# Tuning a nanobody against RimM, one side chain at a time

The target is ribosome maturation factor RimM from a Chloroflexota bacterium.

Target sequence: MSSSTSKPTSEPLAVARVMGVRGLKGDLRVMSLTDAPERLSVGELVVVEGETAPREILEAGIAKHGPVLRLVGITDRDEASSLIGRHLMAPEPPDDLPAGTYWWHELEGLEVITTNGRAIGLLEEVFRVGSNEVYRVVGSDGEVLVPSLQSIVVKIDVTAGQMTIHDPAEWLEEV

Starting nanobody, numbered sequentially along the chain: DVQLVESGGGLVQPGGSLRLSCAASESLNSLSSLAWYRQGPGEQRELVAVIIGKIFTLYADSVKGRFTISRDNAKNMVYLLMSNLRPEDTAVYYCNRNRSKPWGQGTQVTVSS

Backbone model:
Amino acid sequence: MSSSTSKPTSEPLAVARVMGVRGLKGDLRVMSLTDAPERLSVGELVVVEGETAPREILEAGIAKHGPVLRLVGITDRDEASSLIGRHLMAPEPPDDLPAGTYWWHELEGLEVITTNGRAIGLLEEVFRVGSNEVYRVVGSDGEVLVPSLQSIVVKIDVTAGQMTIHDPAEWLEEV
Amino acid sequence: DVQLVESGGGLVQPGGSLRLSCAASESLNSLSSLAWYRQGPGEQRELVAVIIGKIFTLYADSVKGRFTISRDNAKNMVYLLMSNLRPEDTAVYYCNRNRSKPWGQGTQVTVSS
């Protein structure tokens, strides 16, 4: 059936806010913003607001004035102080969607080629019509709308940056 | 550059039918897809039906089973046959080949008792 499905862009969920620093080794005093306290446990990942890479929680505890965390890469008071006022976010969901399911941002930008290797263009937009997804592919000869059907879309390889389809001449002009 | 002109709108009672027409200024054979959109009062324009090539038709869930898009390349026409119309189908309907191209005037469909 369809070889792809759309997912809305997930926004990271704030799980804590940095309220201050403690000690000289980069400990962060935080306010929890989550009802799931395990999200602030040793070994969990958070993303500091304004950064893109996650940081692992190395230590977690409760001090007199509330929860305290230590994060990978935050090793002294000056580094910790630079985080005061920022949120700690849950990481984006992992890339473990069911086989054949892709985030729309993973599909946008793919090079679309035919089974014979002829370039059609770049996948510039995914949109939905009812229960079907349609890919808008734009090349030098204009745009082609590609229904997300197994009879048309042969392969999606987000790692290689390619989508392979049957030649549009075979399915656009069919009676 | 192909110009598309919508017509066939009007006032209709709930449960009624209308056929919208979209006349092209040049041959449709060079166009891989054509679509009908609509925009209700205070709403964003939404896609309601697409015909891709000669035979692939796709419909928004809100109109599926009630609307039929078709094209007649010999007459340079695209049609939208609307059946079992409801008040929420009230909108200006547009025909377009490209989501980014300038829009025509559209044709008003009003479903009211």
């Amino acid at each position: 059936m369809s070889s792809s499905t759309s997912k809305p862009t997930s926004e990271p969920l704030a799980v804590a806010r940095v309220m201050g620093v403690r000690g000289l080794k980069g400990d962060l005093r935080v306010m929890s913003l989550t009802d799931a306290p395990e999200r602030l446990s040793v070994g969990e990942l958070v993303v500091v607001e304004g950064e893109t890479a996650p940081r692992e929680i190395l230590e977690a505890g409760i001090a007199k004035h509330g929860p305290v965390l230590r994060l990978v890469g935050i090793t002294d008071r000056d580094e910790a102080s630079s985080l005061i006022g920022r949120h700690l976010m849950a990481p984006e969901p992992p890339d473990d969607l069911p086989a054949g399911t892709y985030w729309w941002h993973e599909l946008e930008g793919l090079e679309v080629i035919t089974t014979n290797g002829r370039a059609i263009g770049l996948l510039e937009e995914v949109f939905r019509v009812g229960s079907n997804e349609v890919y808008r592919v734009v090349g030098s000869d204009g745009e082609v709308l590609v229904p997300s059907l197994q009879s048309i879309v042969v392969k999606i390889d987000v790692t290689a940056g390619q989508m392979t389809i049957h030649d549009p001449a075979e399915w656009l002009e069919e009676v | 550059d192909v110009q598309l002109v919508e017509s066939g709108g009007g006032l209709v009672q709930p449960g009624g039918s209308l056929r919208l027409s979209c006349a092209a200024s040049e041959s449709l054979n060079s166009l891989s897809s054509l679509a009908w959109y609509r925009q209700g009062p205070g709403e964003q324009r939404e896609l309601v039906a697409v015909i891709i090539g000669k035979i692939f038709t796709l419909y928004a869930d809100s109109v599926k089973g009630r609307f039929t898009i078709s094209r007649d390349n010999a007459k340079n026409m695209v049609y939208l046959l609307m059946s079992n119309l409801r008040p929420e189908d009230t909108a200006v309907y547009y025909c377009n080949r490209n989501r980014s191209k300038p829009w025509g005037q559209g044709t008003q469909v009003t479903v009211s008792s």

All structures and binding effects here are computed predictions, not measurements.

## Trial 1: S33I

Does S33I weaken the interaction between the binder and the target? Yes, it is predicted to weaken it greatly. The binder's Ser33, in CDR1, rests against Leu145 on a strand of the target. Isoleucine might seem a natural partner for leucine, but the variant has no reliable modelled pose. The site may lack room for a larger, branched side chain. The starting design remains the template, meaning the best design so far and the base for the next change.

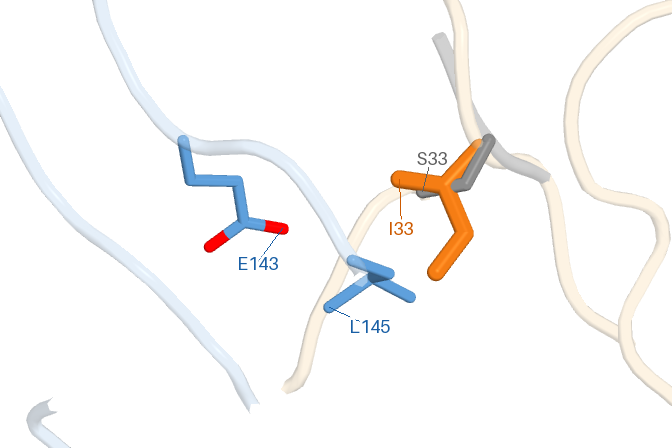
S33I overlaid on the template's pose near target Glu143 and Leu145, with the old side chain gray, the new one orange and target residues blue. These views use one predicted model apiece and draw its polar contacts as dashes; the text goes by what most predictions agree on, which may be fewer bonds.

## Trial 2: I52R

Is the I52R variant at least as good as the template? No, its predicted binding falls far short. The binder's Ile52, in CDR2, lies against the target's Leu145 and Pro147, both nonpolar. With arginine there, no convincing complex emerges. A long, charged side chain probably pays heavily for giving up water on such a greasy patch. Ile52 stays.

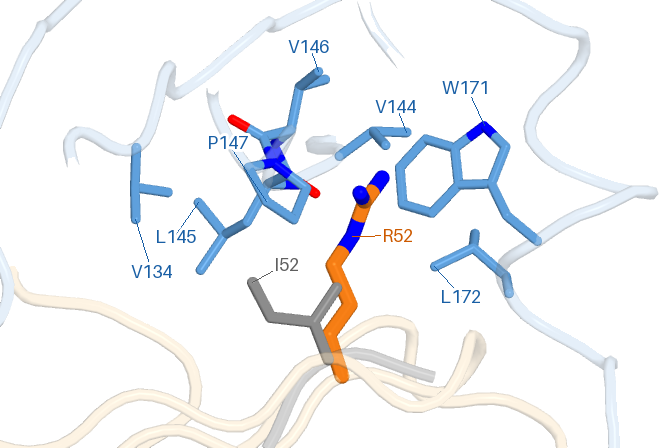
I52R overlaid on the template's pose among target residues including Leu145, Pro147 and Trp171.

## Trial 3: K54Q

Which way does binding move in the K54Q variant? Neither way appreciably, according to the prediction. The binder's Lys54, in CDR2, forms a backbone-to-backbone hydrogen bond with the target's Leu172. That bond needs no particular side chain, and glutamine keeps it, which may be why removing the charge matters little. Elsewhere, the binder's Ser32 loses contact with Leu172. The template is unchanged.

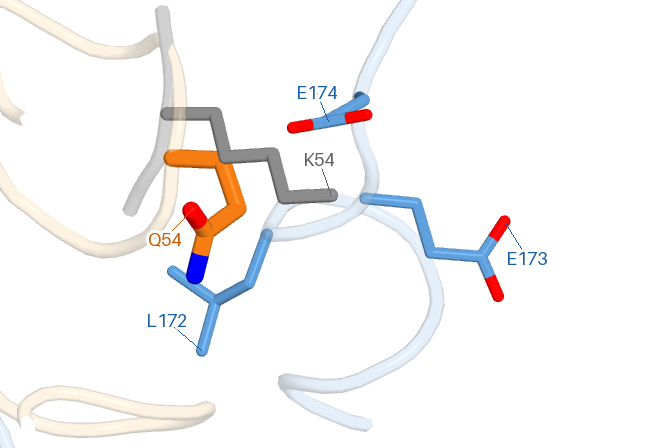
K54Q beside target Leu172, Glu173 and Glu174.

## Trial 4: F56I

Does F56I leave the binder better or worse at binding the target? Better, in the model. The binder's Phe56, in CDR2, touches the target's Leu149, Ile152 and Trp171. Isoleucine gives up those partners and sits against Pro147 instead.

The contacts alone don't explain the gain. Perhaps a compact aliphatic side chain lets the loop settle more comfortably than an aromatic ring does. F56I is carried forward into the template.

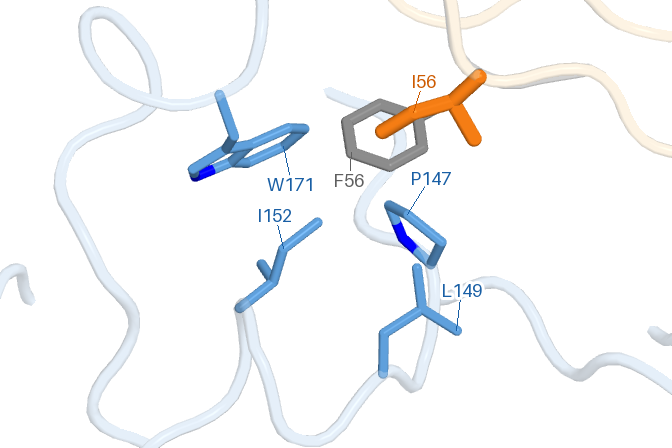
F56I with target Pro147, Leu149, Ile152 and Trp171.

## Trial 5: S100D

If S100D were the only difference from the template, would binding remain the same? Yes, it is expected to stay about the same. The binder's Ser100, in CDR3, has no lasting contact with the target. Aspartate forms a salt bridge with the target's Arg136, but also brings its negative charge close to the target's Glu143. The attraction and repulsion may roughly cancel, so the template keeps its serine.

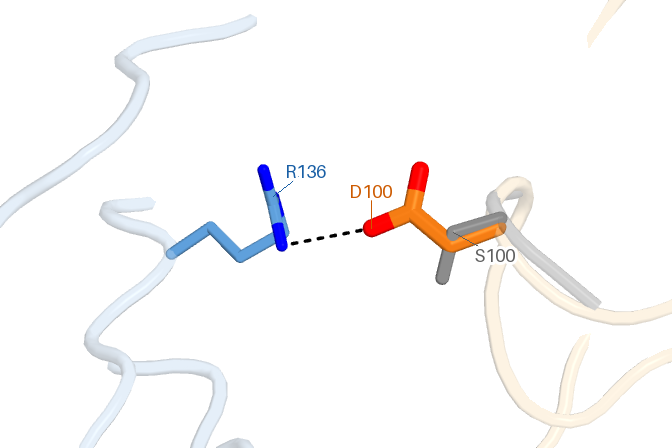
S100D near target Arg136, with the template overlaid on the variant's pose.

## Trial 6: K54Q on the F56I template

In which direction does K54Q push binding with Ile56 in place? Predicted binding stays put. In this template, the binder's Lys54 has a salt bridge with the target's Glu173 as well as its backbone bond to Leu172. Glutamine preserves the backbone bond and replaces the charge pairing with close contact to Glu173 and Glu174. That looks like an even trade, and the change is not adopted.

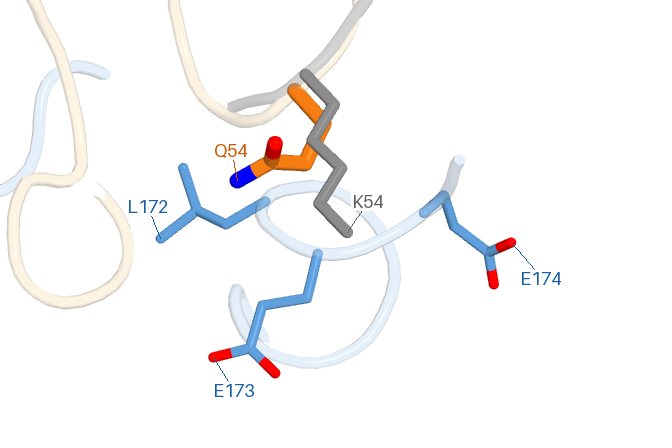
K54Q near target Leu172, Glu173 and Glu174, with the template overlaid on the variant's pose.

## Trial 7: I56V

Does I56V loosen the binder's hold on the target? Yes, the modelled interaction weakens. Valine at binder position 56 touches the target's Pro147 just as isoleucine does, but it is a carbon shorter and may fill the space less completely. Since isoleucine also outperforms phenylalanine, the site seems to favor an intermediate size. Ile56 stays.

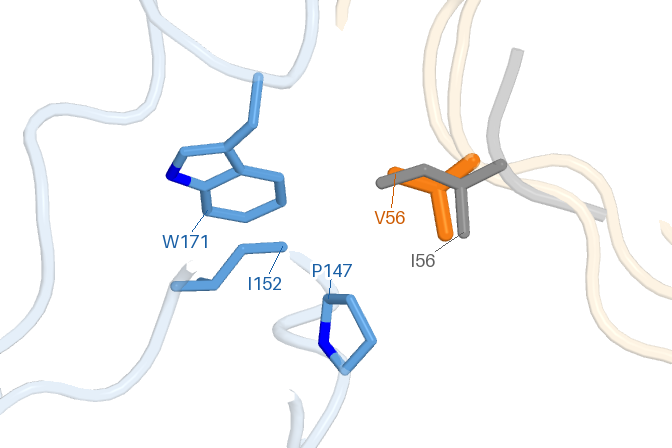
I56V with target Pro147, Ile152 and Trp171.

## Trial 8: L58Q

Does the L58Q variant measure up to the template? No, it is predicted to bind far worse. The binder's Leu58, in CDR2, nestles against the target's Val129 and Asn132. With glutamine, the binder cannot be placed on the target with any certainty. An amide could in principle pair with asparagine, but it is probably a poor replacement for leucine's nonpolar surface next to Val129. The change is dropped.

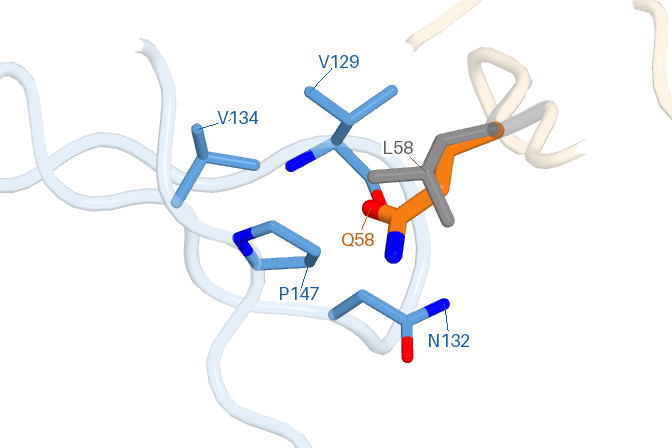
L58Q overlaid on the template's pose near target Val129, Asn132, Val134 and Pro147.

## Trial 9: S32G

What is the direction of any shift in binding with S32G? Downward: computed binding deteriorates. The binder's Ser32, in CDR1, leans on Leu172 in a helical part of the target. Glycine only grazes that leucine, and the binder's pose moves. Removing the side chain takes away a small support and frees the backbone, either of which could unsettle the loop. Ser32 is retained.

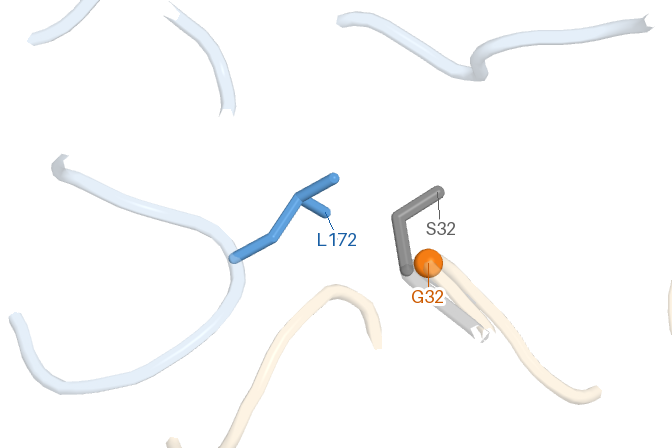
S32G beside target Leu172, with the template overlaid on the variant's pose.

## Trial 10: L58V

Is binding better or worse with L58V? Much worse, by prediction. Where the binder's Leu58 meets the target's Val129 and Asn132, valine yields no dependable pose. Valine is nonpolar, so greasiness alone is not enough here. Taken with the glutamine result, this suggests that the site needs leucine's reach and shape as well as its hydrophobicity. The template keeps Leu58.

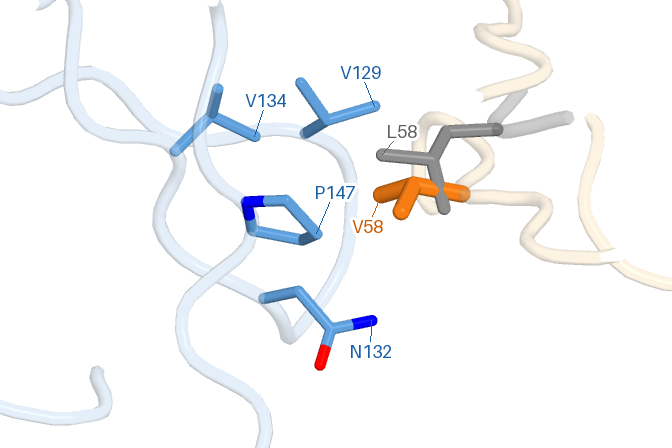
L58V with target Val129, Asn132, Val134 and Pro147.

## Trial 11: I55R

Would binding stay the same if I55R were the only change? No, it is predicted to increase. The binder's Ile55, in CDR2, lies against Glu174 in the target's acidic tail, but can offer nothing to its charge. Arginine keeps that contact, adds a salt bridge to the same glutamate and also touches Val175.

Its long stem and positive tip appear well matched to this mix of nonpolar and acidic neighbors, unlike the greasy surroundings of binder position 52. I55R joins F56I in the template.

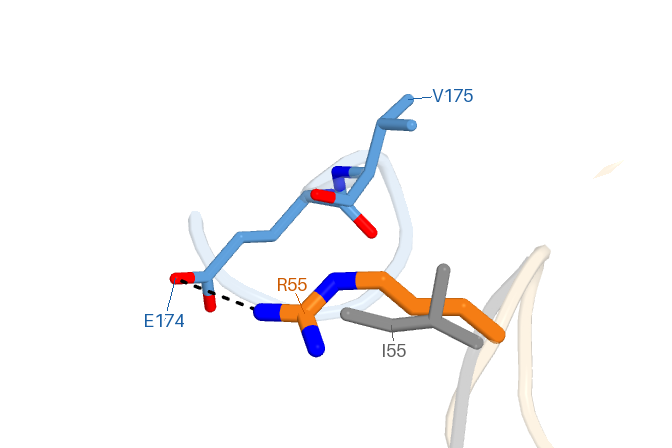
I55R with target Glu174 and Val175.

## Trial 12: N98W

Where does N98W push binding? Essentially nowhere, in the prediction. The binder's Asn98, in CDR3, touches the target's Glu143. Tryptophan keeps that contact and spreads across the target's Phe127, Arg136 and Leu145. The broader footprint brings no clear benefit, perhaps because fitting a large ring among charged residues costs as much as it returns. Asn98 stays.

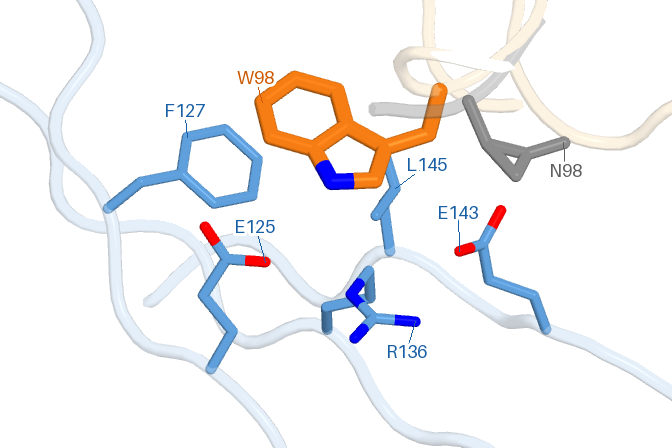
N98W with target Glu125, Phe127, Arg136, Glu143 and Leu145.

## Trial 13: S33P

Does S33P weaken the interaction? Yes, the predicted loss is large. Proline at binder position 33 still touches the target's Leu145, as serine does, so the contacts don't account for the drop. Proline restricts the backbone and, like isoleucine, is bulkier than serine and lacks its hydroxyl. Both results are consistent with a need for a small, polar residue here. The change is discarded.

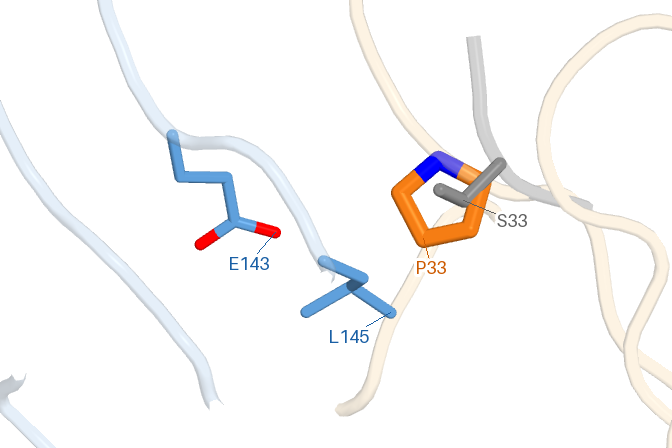
S33P near target Glu143 and Leu145, with the template overlaid on the variant's pose.

## Trial 14: K54Q on the I55R+F56I template

Can K54Q at least match this template? Yes, and it is predicted to surpass it. The binder's Lys54 now holds only its backbone bond to the target's Leu172, without the salt bridge to Glu173. Glutamine keeps the bond and adds contact with Glu173 and Val175. Elsewhere, the binder's Asn98 gains a hydrogen bond to the target's Glu143.

The same change is neutral in both templates that lack Arg55. With arginine next door engaging the acidic tail, lysine's charge may be redundant, leaving glutamine free to improve the fit. K54Q is carried forward.

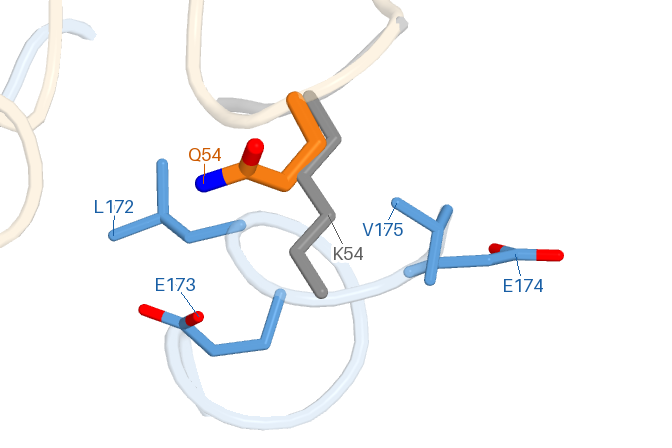
K54Q near target Leu172, Glu173, Glu174 and Val175, with the template overlaid on the variant's pose.

## Trial 15: S33I on the K54Q+I55R+F56I template

Which way does binding go with S33I in this setting? Sharply downward, the model indicates. Isoleucine at binder position 33 keeps serine's contact with the target's Leu145 and extends to Val144, while the binder's Ile56 picks up the target's Trp171. However, the hydrogen bond between binder Asn98 and target Glu143 disappears.

The extra bulk may disturb the surrounding fit. The lost bond is unlikely to be the whole story, since S33I also does badly in the starting design, which lacks it. Ser33 stays.

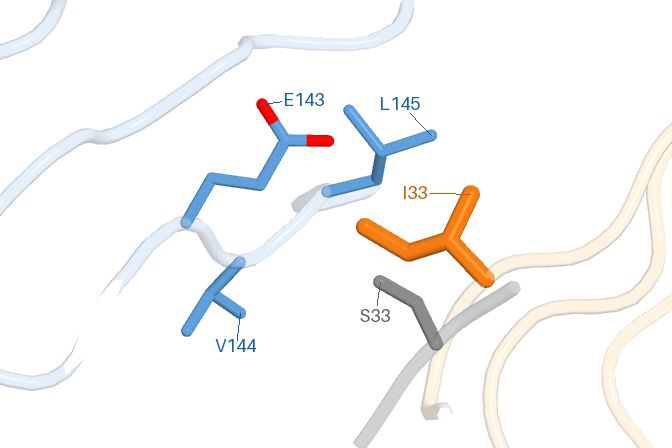
S33I with target Glu143, Val144 and Leu145.

## Trial 16: N98W on the K54Q+I55R+F56I template

Does N98W leave this template binding better or worse? Worse, as modelled. The binder's Asn98 now hydrogen-bonds to the target's Glu143. Tryptophan leaves that glutamate for the target's Phe127, Val129 and Leu145, and the pose shifts. Binder Ile52 gains contact with target Val134 and binder Arg99 with target Phe127, while binder Ser32 comes away from target Leu172.

A change that is neutral in trial 12 probably costs more here because asparagine has a hydrogen bond to lose. The template keeps Asn98.

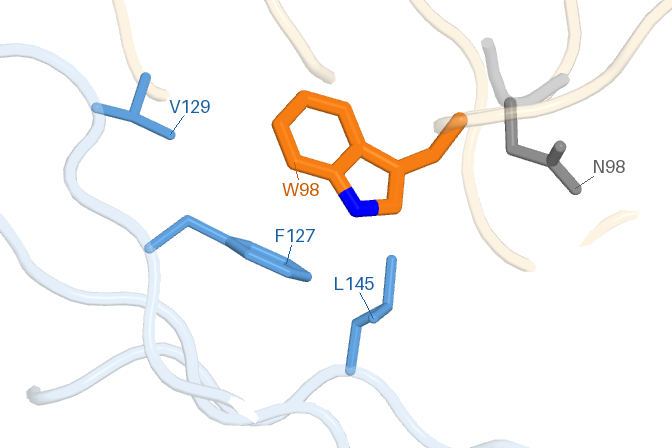
N98W near target Phe127, Val129 and Leu145, with the template overlaid on the variant's pose.

## The resulting design

The best design is K54Q+I55R+F56I, with all its changes side by side in CDR2. It is predicted to bind far better than the starting nanobody, through a confidently modelled interface.

Its sequence: DVQLVESGGGLVQPGGSLRLSCAASESLNSLSSLAWYRQGPGEQRELVAVIIGQRITLYADSVKGRFTISRDNAKNMVYLLMSNLRPEDTAVYYCNRNRSKPWGQGTQVTVSS

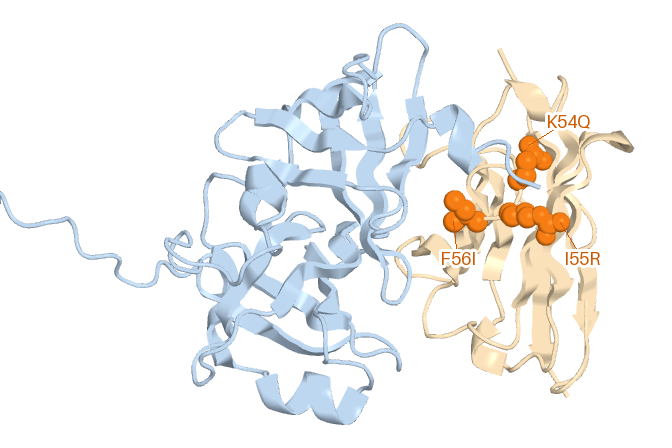
The whole final complex, with the target pale blue, the binder pale orange and the changed side chains as orange spheres.

## What RimM wants from a binder

The predictions favor well-fitted aliphatic side chains against the target's nonpolar surface: Ile52 on Leu145 and Pro147, Ile56 on Pro147, and Leu58 on Val129 and Asn132. The binder's Leu47 and Val50 also cover Val129, and its Tyr59 and Asp61 meet Gly130, though none of these is varied here.

Around the edges, the predictions favor polar partners. At the target's acidic tail, that means Arg55 against Glu174 and Val175, paired with a neutral Gln54 whose backbone bonds to Leu172. In CDR3, the binder's Asn98 hydrogen-bonds to target Glu143, and its untested Arg99 forms a salt bridge with target Glu125. In CDR1, serine is preferred at both 32 and 33, facing the target's Leu172 and Leu145 respectively.

The predictions argue against isoleucine or proline at binder position 33, glycine at 32, arginine at 52, phenylalanine or valine at 56, and glutamine or valine at 58. Aspartate at 100 adds nothing, and tryptophan at 98 is neutral at best. On this surface, computed binding seems to reward a close match of shape and chemistry more than extra contact.